User: How does a small helical protein grip a surface that mixes proline-rich loops, exposed backbone and greasy side chains with charged ones? That is the problem posed by this site on the DUF1722 domain-containing protein from Thiopseudomonas alkaliphila.

Target sequence: MPAQPPNPRISLAISSCLTGAKVRYNAAHKYSALCMEHLQPWVEWLPLCPEMAIGLGAPRPPIQQQQPSAKAITALDVVNVQTPSISHGVALQHYAQQVAQQLQQHAVAGYVLMQKSPSCALSSSTIFYPQGQLSAQPGFFIRCLQQHLPLLPMIEQQQLAQPELQLHFFYRVQCYYQWQQLIQQPLQPAALYHFHSRYKYLLMARDPACYKRLGQQLAMAAKQPLSGEFLAHYIHQLLQALALPAQRGREYNALLHIKGYLKQLTASETQQLDTALSAFQQQQQTLPQVLLLFQQLLARYPQPYLQQQVLLFPWLPLLS

Starting 64-residue minibinder: MTPDERRFEFLLRFLIRRLRQGFFDNLTDEELARFVRTQGRYAVVLPEQIEEIVRIMIFLRREQ

Computed backbone of the complex, before any changes:
Amino acid sequence: MPAQPPNPRISLAISSCLTGAKVRYNAAHKYSALCMEHLQPWVEWLPLCPEMAIGLGAPRPPIQQQQPSAKAITALDVVNVQTPSISHGVALQHYAQQVAQQLQQHAVAGYVLMQKSPSCALSSSTIFYPQGQLSAQPGFFIRCLQQHLPLLPMIEQQQLAQPELQLHFFYRVQCYYQWQQLIQQPLQPAALYHFHSRYKYLLMARDPACYKRLGQQLAMAAKQPLSGEFLAHYIHQLLQALALPAQRGREYNALLHIKGYLKQLTASETQQLDTALSAFQQQQQTLPQVLLLFQQLLARYPQPYLQQQVLLFPWLPLLS
Amino acid sequence: MTPDERRFEFLLRFLIRRLRQGFFDNLTDEELARFVRTQGRYAVVLPEQIEEIVRIMIFLRREQ
């Protein structure tokens, strides 16, 4: 049984320009102090630049995504803006397959992307066609990568600077990472049930229908060996649900269920919690602010089940 | 600085900020220690560093 070194850092991919590398088309960089300095204690960064990797160099002529018409997504390509006969789509597609294998081999649990990039954006790129354009698109490389790794948590750098979006991303990263660790050994049912129990209220907060469905599937599987197909389907559903945009009403309802476990609160503490939950529902407080109150109450009234909930105790102390 | 030293510094700065905001005013020393230990585990701070932070936080609160 090889001892794993105590390495608390999770591996994440990052667009190379965010590390300070001068790899943008104009040979500039977009250094991110958030990533390189503030997150560095918990994250081992894997820098990637698809355009450099396929040999375009820095500086290089600008590229753009294009297709023949608004509905011709199957003909999507990346071309040199000044010389559109120069195409890079096949090279980027082939490289995306190679990166997918690399990210799996190094147990990479997420990817921080540069916004607006024709290759590397998650949701801020543009596709051009003769009569117009499509906005809010992934970059070409990312679209290809997502076909290979549809569950990999991804975020654009500007979104990562927003505390609630940062928390949303790191919940997904934590789940992806902890699943990778869990399946390194043959998985006993008890270990799966423990993993699931830690994510139950986060799942309720994201997708109540999936919360109910996964609970039923696990109950039905209790007397059977856990097949690889069952496990793949389970984690696909969980990670898809955790990727859904936050909805305040769903988060509020999950927090109300958690409040039901706090039997020892004084009248004053109950009023404090009710006031905070009402303010949260009315968008007057953020999720991190409410989580701090739950964490304080659990320091007074320890409850092991709640102390294991990922919703209440995320991997990073994203506490402003 | 090493990752362990950076995690220590991050957690301590966060806790001192919350102390100055009065977040811990109504906790006993034991409750404050439990809060610090829980935060330290999830921030992956070394156990001996967590206990040092506990001692620092109790001292700083008494000095207020």
């Amino acid at each position: 049984m090889p001892a794993q070194p105590p390495n608390p850092r999770i591996s994440l991919a990052i667009s190379s320009c965010l590390t300070g590398a001068k790899v943008r088309y104009n040979a500039a960089h977009k250094y991110s102090a958030l990533c390189m300095e503030h997150l560095q204690p918990w994250v081992e960064w894997l820098p990637l630049c698809p355009e450099m990797a396929i040999g375009l160099g820095a500086p290089r002529p600008p590229i753009q995504q294009q297709q023949p018409s608004a509905k011709a997504i199957t003909a999507l390509d990346v071309v040199n803006v000044q010389t559109p006969s120069i195409s890079h789509g096949v090279a980027l597609q082939h490289y995306a397959q190679q990166v997918a294998q690399q990210l799996q081999q190094h147990a990479v649990a997420g990817y921080v992307l540069m916004q607006k990039s024709p290759s590397c954006a998650l949701s801020s790129s543009t596709i051009f066609y003769p009569q117009g354009q499509l906005s809010a698109q992934p970059g070409f490389f990312i679209r290809c990568l997502q076909q290979h790794l549809p569950l990999l948590p991804m975020i654009e750098q500007q979104q990562l600077a927003q505390p609630e979006l940062q928390l949303h991303f790191f919940y997904r990263v934590q789940c992806y990472y902890q699943w990778q660790q869990l399946i390194q050994q043959p998985l006993q049912p008890a270990a799966l049930y423990h993993f699931h129990s830690r994510y139950k209220y986060l799942l309720m907060a994201r997708d109540p229908a999936c919360y109910k469905r996964l609970g039923q599937q696990l109950a039905m599987a209790a007397k059977q060996p856990l097949s690889g197909e069952f496990l793949a389907h389970y984690i696909h559903q969980l990670l898809q649900a955790l990727a859904l945009p936050a909805q305040r009403g769903r988060e509020y309802n999950a927090l109300l269920h958690i409040k039901g476990y706090l039997k020892q609160l004084t009248a004053s503490e109950t009023q404090q919690l009710d006031t905070a939950l009402s303010a949260f529902q009315q968008q007057q407080q953020t999720l991190p602010q409410v989580l701090l109150l739950f964490q304080q109450l659990l320091a007074r009234y320890p409850q092991p089940y709640l102390q294991q909930q990922v919703l209440l105790f995320p991997w990073l102390p994203l506490l402003s | 600085m090493t990752p362990d030293e950076r995690r220590f510094e991050f957690l301590l700065r966060f806790l001192i900020r919350r102390l100055r905001q009065g977040f811990f005013d109504n906790l006993t020393d034991e409750e404050l220690a439990r809060f610090v230990r829980t935060q330290g585990r999830y921030a992956v701070v070394l156990p001996e560093q967590i206990e040092e932070i506990v001692r620092i936080m109790i001292f700083l609160r008494r000095e207020q």

Advisor: It has to cover the nonpolar patches while finding partners for the polar groups it buries. All structures and outcomes here are computed rather than measured, with each mutation's effect inferred from a model's assessment of the interface. Mutations are always in the binder, and each design is compared with the incumbent, the best one so far.

User: Choose one label for Phe14→Arg: beneficial, detrimental, or neutral.

Advisor: Neutral, as predicted, so the starting design stays. Phe14, in the binder's first helix, rests against target Leu319, and arginine does too. Its long aliphatic stem may stand in for the ring.

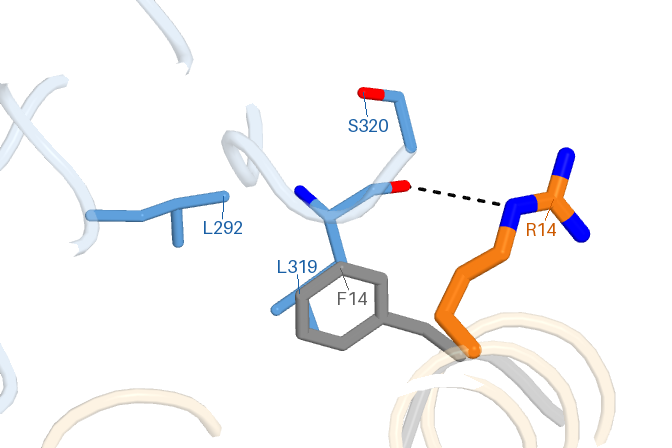
Phe14→Arg, with the old side chain gray, the new one orange, and target Leu292, Leu319 and Ser320 blue. In every panel, a dashed line is a polar contact in that particular model; the text goes by what most predictions agree on, which may be fewer bonds.

User: Is Arg41→Tyr deleterious to binding of the target?

Advisor: No; it is predicted to be highly advantageous. Arg41, in the binder's second helix, has no stable partner, whereas tyrosine lies along target Pro2, Ala3, Gln4 and Pro5. Aromatic rings stack well against proline, which probably explains the gain. This design becomes the incumbent.

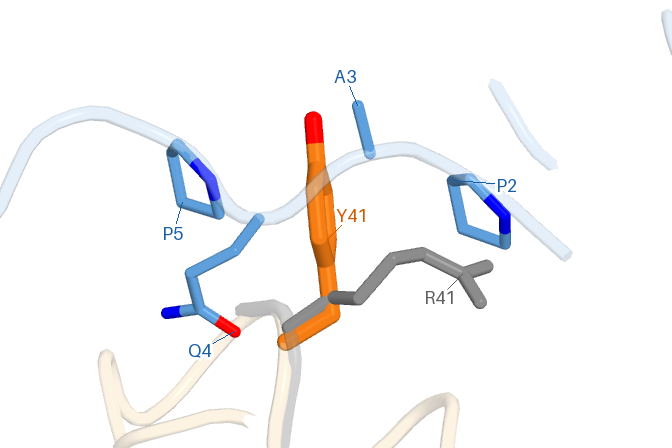
Arg41→Tyr beside target Pro2, Ala3, Gln4 and Pro5.

User: Is binding impaired by Phe10→Ile/Val44→Gly?

Advisor: No, predicted binding is preserved, and the incumbent stays. In the first helix, Ile10 keeps phenylalanine's contact with target Trp42 and adds target Leu319. In the loop after the second helix, Val44 sits against target Asn7 and Pro8, while glycine only grazes that asparagine. A gain and a loss may cancel, but the pair cannot establish that.

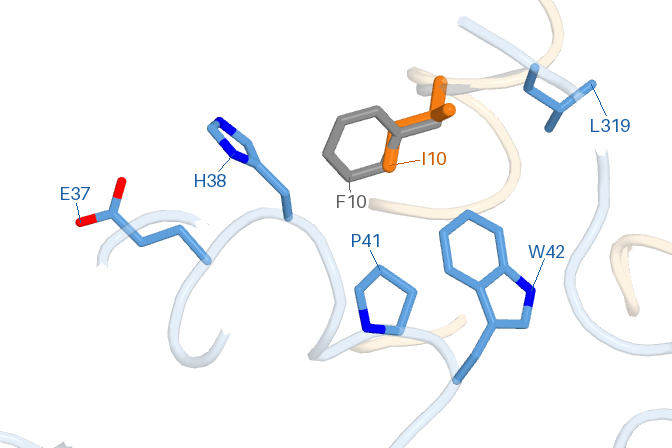
Phe10→Ile among target Pro41, Trp42 and Leu319.

User: Which label fits Phe14→His/Val44→Gly: beneficial, detrimental, or neutral?

Advisor: Strongly detrimental in the prediction, so neither is kept. In the incumbent, Phe14 touches target Leu292 and Leu319; histidine reaches only the latter. Gly44 again gives up valine's packing. A smaller, polar ring may suit those leucines poorly, although this design does not separate the mutations.

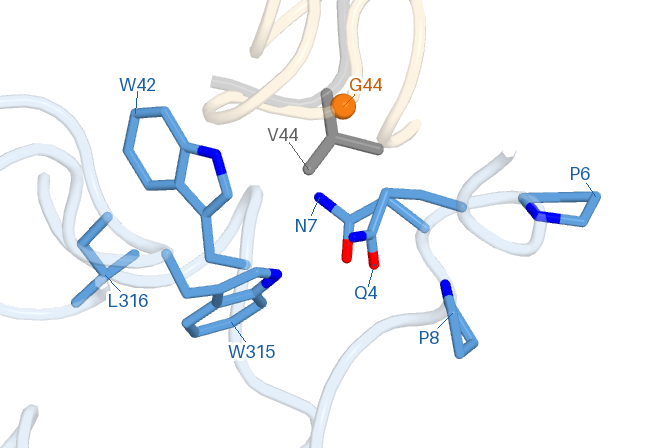
Val44→Gly near target Pro6, Asn7 and Pro8.

User: Is Phe10→Ile alone deleterious?

Advisor: No; the model finds it advantageous. Isoleucine again spans target Trp42 and Leu319, where phenylalanine meets only the tryptophan, and binder Arg17 gains a hydrogen bond to the backbone of target Ser320. The branched side chain seems to fit this nonpolar patch better. Ile10 joins Tyr41 in the incumbent.

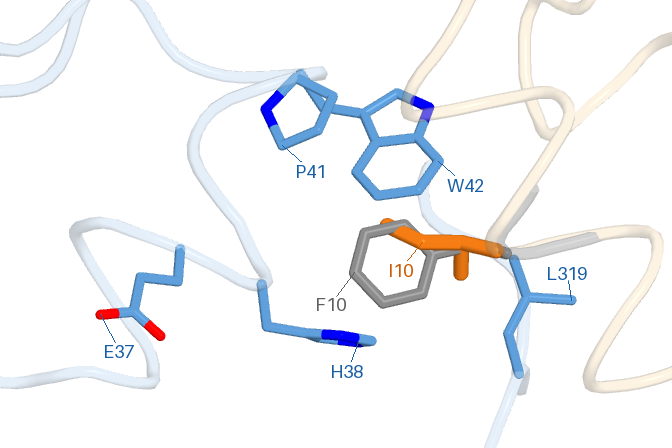
Phe10→Ile with target Glu37, His38, Pro41, Trp42 and Leu319.

User: Does Ala43→Val impair binding?

Advisor: Yes, predicted binding is impaired. The backbone of Ala43, at the end of the binder's second helix, hydrogen-bonds to target Trp42. Valine touches target Trp42, Pro317 and Leu319, but that bond disappears, as does binder Ile10's contact with the tryptophan. The extra bulk probably crowds this spot, and alanine stays.

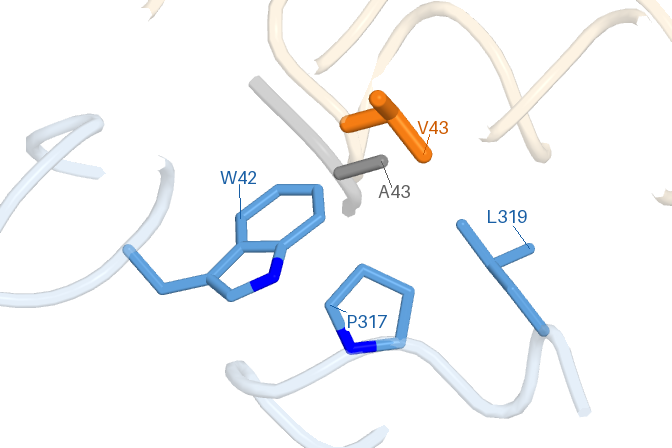
Ala43→Val beside target Trp42, Pro317 and Leu319.

User: Is Pro3→Tyr/Arg18→Leu beneficial, detrimental, or neutral?

Advisor: Beneficial, by prediction. Early in the binder's first helix, Pro3 simply leans on target Arg9; tyrosine hydrogen-bonds to it and also covers target Gln40 and Pro41. Further along, binder Arg18 contacts target Leu292 and bonds to the backbone of target Ser320, whereas its replacement just brushes Leu292. The contacts point to tyrosine, without isolating it. Both mutations carry forward.

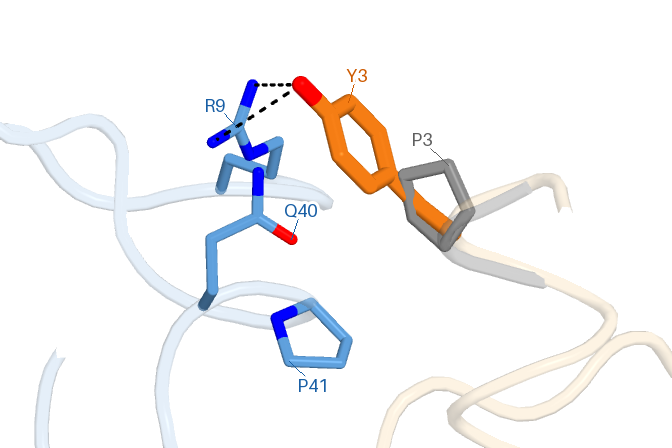
Pro3→Tyr beside target Arg9, Gln40 and Pro41.

User: Is Leu27→Arg/Tyr41→Ile deleterious to binding?

Advisor: Yes, it is predicted to be severely deleterious, and the incumbent stands. Leu27, in the loop between the binder's first two helices, lies against target Gln296 and Arg300. Binder Tyr41 covers target Pro2 and Pro5 and bonds to the former's backbone. The variant cannot be placed reliably, so its contacts are unknown. Charge repulsion near target Arg300 and loss of the ring are both plausible causes.

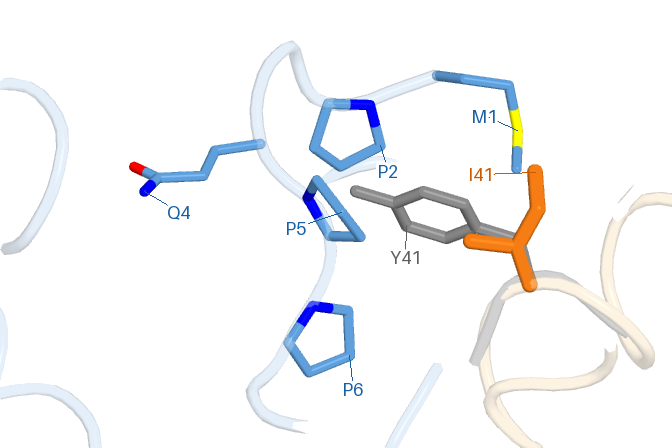
Tyr41→Ile, laid onto the earlier design's pose, near target Pro2, Gln4 and Pro5.

User: Is binding impaired by Arg7→Asn?

Advisor: Yes, greatly impaired in the model. Arg7, in the binder's first helix, hydrogen-bonds to the backbones of target Pro8 and Pro41 while lying against target Pro41 and Trp42. Asparagine yields no trustworthy arrangement and is probably too short to bridge those sites. Arginine stays.

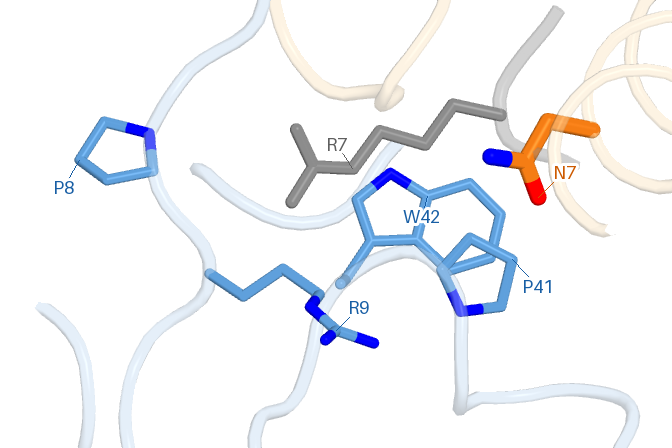
Arg7→Asn with target Pro8, Arg9, Pro41 and Trp42.

User: Choose a label for Phe35→Tyr: beneficial, detrimental, or neutral.

Advisor: Detrimental, by a large predicted margin. Phe35, in the binder's second helix, nestles against target Gln295, Gln296 and Ala299. With tyrosine, the model settles on no dependable complex. Perhaps the added hydroxyl finds neither room nor a partner against that target helix. Phenylalanine is retained.

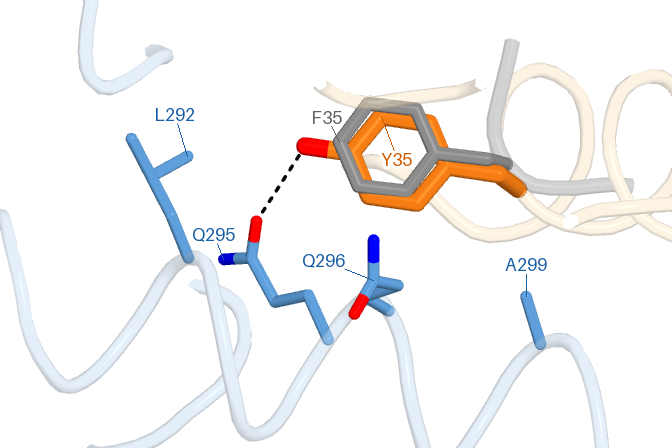
Phe35→Tyr near target Leu292, Gln295, Gln296 and Ala299.

User: Is the reversion Tyr3→Pro deleterious?

Advisor: Yes, strongly deleterious as computed. Proline still touches target Arg9 but loses the hydrogen bond and the reach to target Gln40 and Pro41. The binder shifts, and its Thr38, Tyr41 and Tyr42 lose contacts too. Because binder Leu18 is unchanged, this isolates a contribution from Tyr3, which is kept and may steady the whole pose.

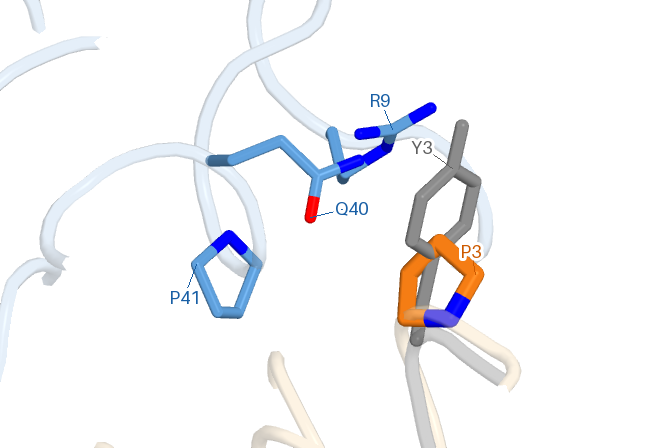
Tyr3→Pro beside target Arg9, Gln40 and Pro41.

User: Does Arg37→Leu/Tyr42→Arg impair binding?

Advisor: Yes, modelled binding is badly impaired, so neither is adopted. Both lie in the binder's second helix. Its Arg37 only skims target Met1, while its Tyr42 rests on target Phe313 and bonds to the backbone of target Gln307. Neither replacement holds a steady contact. Losing tyrosine looks costlier, though neither change is tested alone.

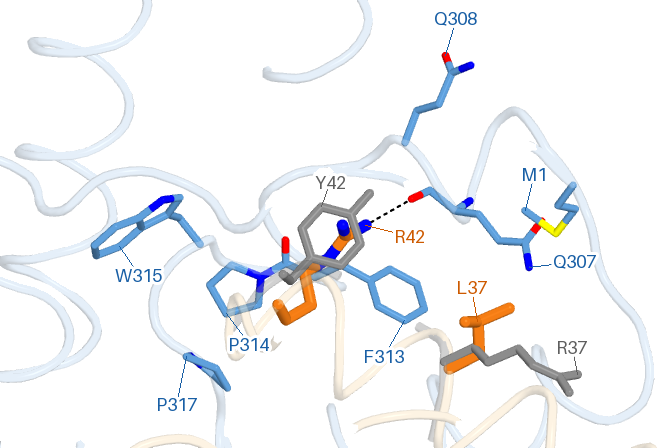
Arg37→Leu/Tyr42→Arg with target Met1, Gln307 and Phe313.

User: Beneficial, detrimental, or neutral: which describes Tyr3→Gln/Glu31→Tyr?

Advisor: Heavily detrimental, the prediction says, and the incumbent holds. Glutamine keeps only the packing against target Arg9, much as proline does. In the binder's second helix, Glu31 forms a salt bridge with target Arg300; tyrosine still touches that arginine but cannot pair with its charge. Either loss, or both, could be responsible.

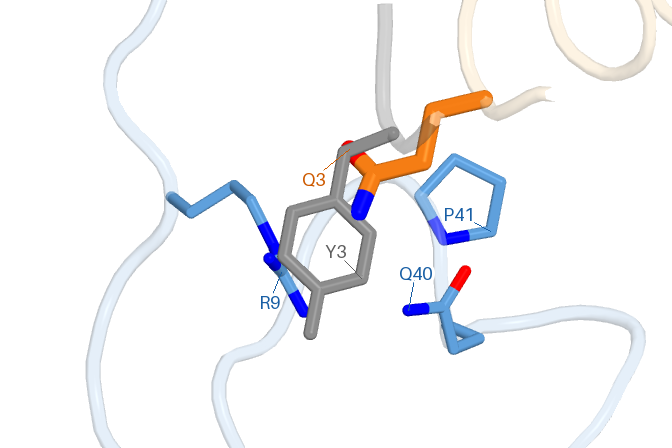
Tyr3→Gln near target Arg9, Gln40 and Pro41.

User: Is Leu18→Phe deleterious to binding of the target?

Advisor: Yes, it is predicted to be deleterious. Phenylalanine makes fuller contact with target Leu292 than leucine does, but binder Ile10 loses target Leu319 and binder Tyr41 loses target Pro5. Accommodating the ring may loosen packing elsewhere, and leucine stays.

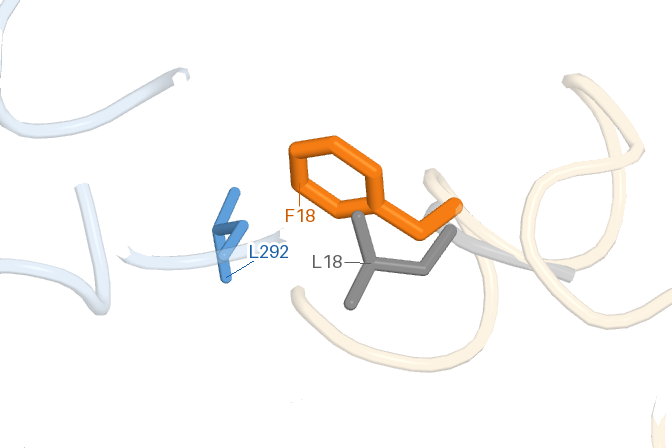
Leu18→Phe beside target Leu292.

User: Is binding impaired by Arg7→Phe/Arg34→Glu?

Advisor: Yes, sharply impaired in the prediction, so both arginines remain. Phenylalanine cannot supply binder Arg7's hydrogen bonds. Arg34, in the binder's second helix, bonds to the backbone of target Ala299 and touches it and target Pro302; glutamate is shorter and lacks arginine's donors. With no reliable structure for the variant, the blame cannot be divided.

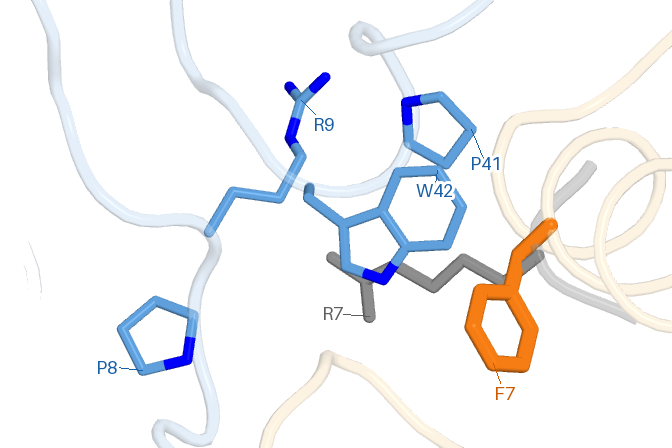
Arg7→Phe among target Pro8, Arg9, Pro41 and Trp42.

User: Pick one label for Val44→Gly alone: beneficial, detrimental, or neutral.

Advisor: Neutral, as modelled, so the incumbent keeps valine. Here valine touches target Pro6, and glycine merely grazes target Asn7, so that packing appears dispensable. This casts suspicion on histidine in Phe14→His/Val44→Gly. Background may matter, however, since glycine cancels the benefit of Phe10→Ile in their earlier pairing.

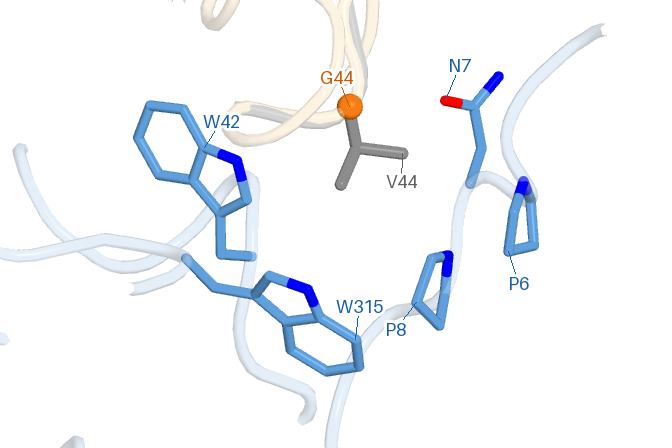
Val44→Gly with target Pro6, Asn7, Pro8, Trp42 and Trp315.

User: Is Arg7→Leu deleterious?

Advisor: Yes, it is computed to be highly deleterious, and arginine stays. Leucine preserves the packing against target Pro41 and Trp42 but loses the bonds to the target backbone. The binder shifts, trading several contacts for others. Together with the asparagine result, this suggests the position needs both reach and hydrogen-bond donors.

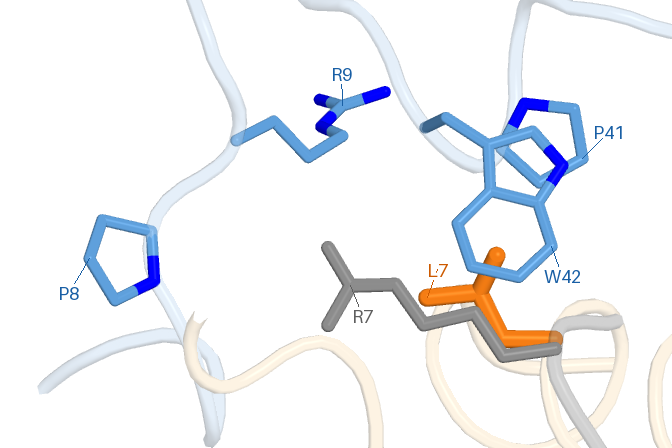
Arg7→Leu beside target Pro8, Arg9, Pro41 and Trp42.

User: Which design ranks best overall?

Advisor: The one carrying Pro3→Tyr/Phe10→Ile/Arg18→Leu/Arg41→Tyr. It is predicted to bind far better than the start, with a confidently modelled interface.

Its sequence: MTYDERRFEILLRFLIRLLRQGFFDNLTDEELARFVRTQGYYAVVLPEQIEEIVRIMIFLRREQ

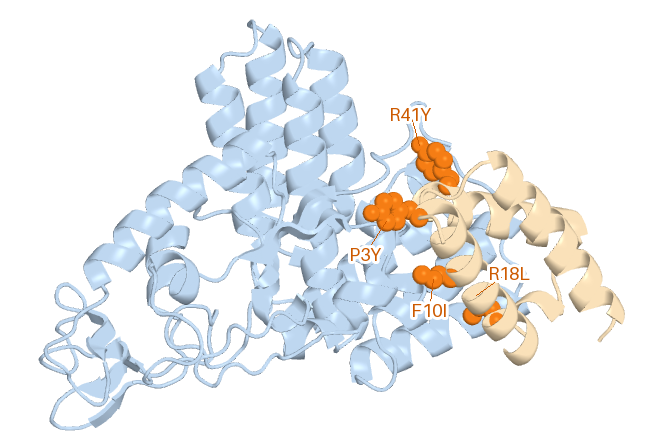
The whole final complex, with the target pale blue, the binder pale orange, and side chains that differ from the start as orange spheres.

User: What does this target want from a binder?

Advisor: The predictions favor aromatic rings against its prolines: binder Tyr41 along the target's N-terminal segment, and binder Tyr3 across target Arg9, Gln40 and Pro41. They also favor arginine at binder position 7 to reach exposed backbone, isoleucine at 10 between target Trp42 and Leu319, phenylalanine at 35, and a small alanine at 43.

The binder's nonpolar Leu27, salt-bridging Glu31, and backbone-bonding Arg34 and Tyr42 look worth keeping, though that evidence comes from paired mutations. Binder position 14 tolerates arginine in the starting design, position 44 tolerates glycine in the final one, and Leu18 has no separately demonstrated advantage over arginine.

The predictions disfavor extra bulk at binder positions 18 and 43, a hydroxyl at 35, proline at 3, and asparagine or leucine at 7. Added local packing seems not to pay when it costs hydrogen bonds or contacts elsewhere in the interface.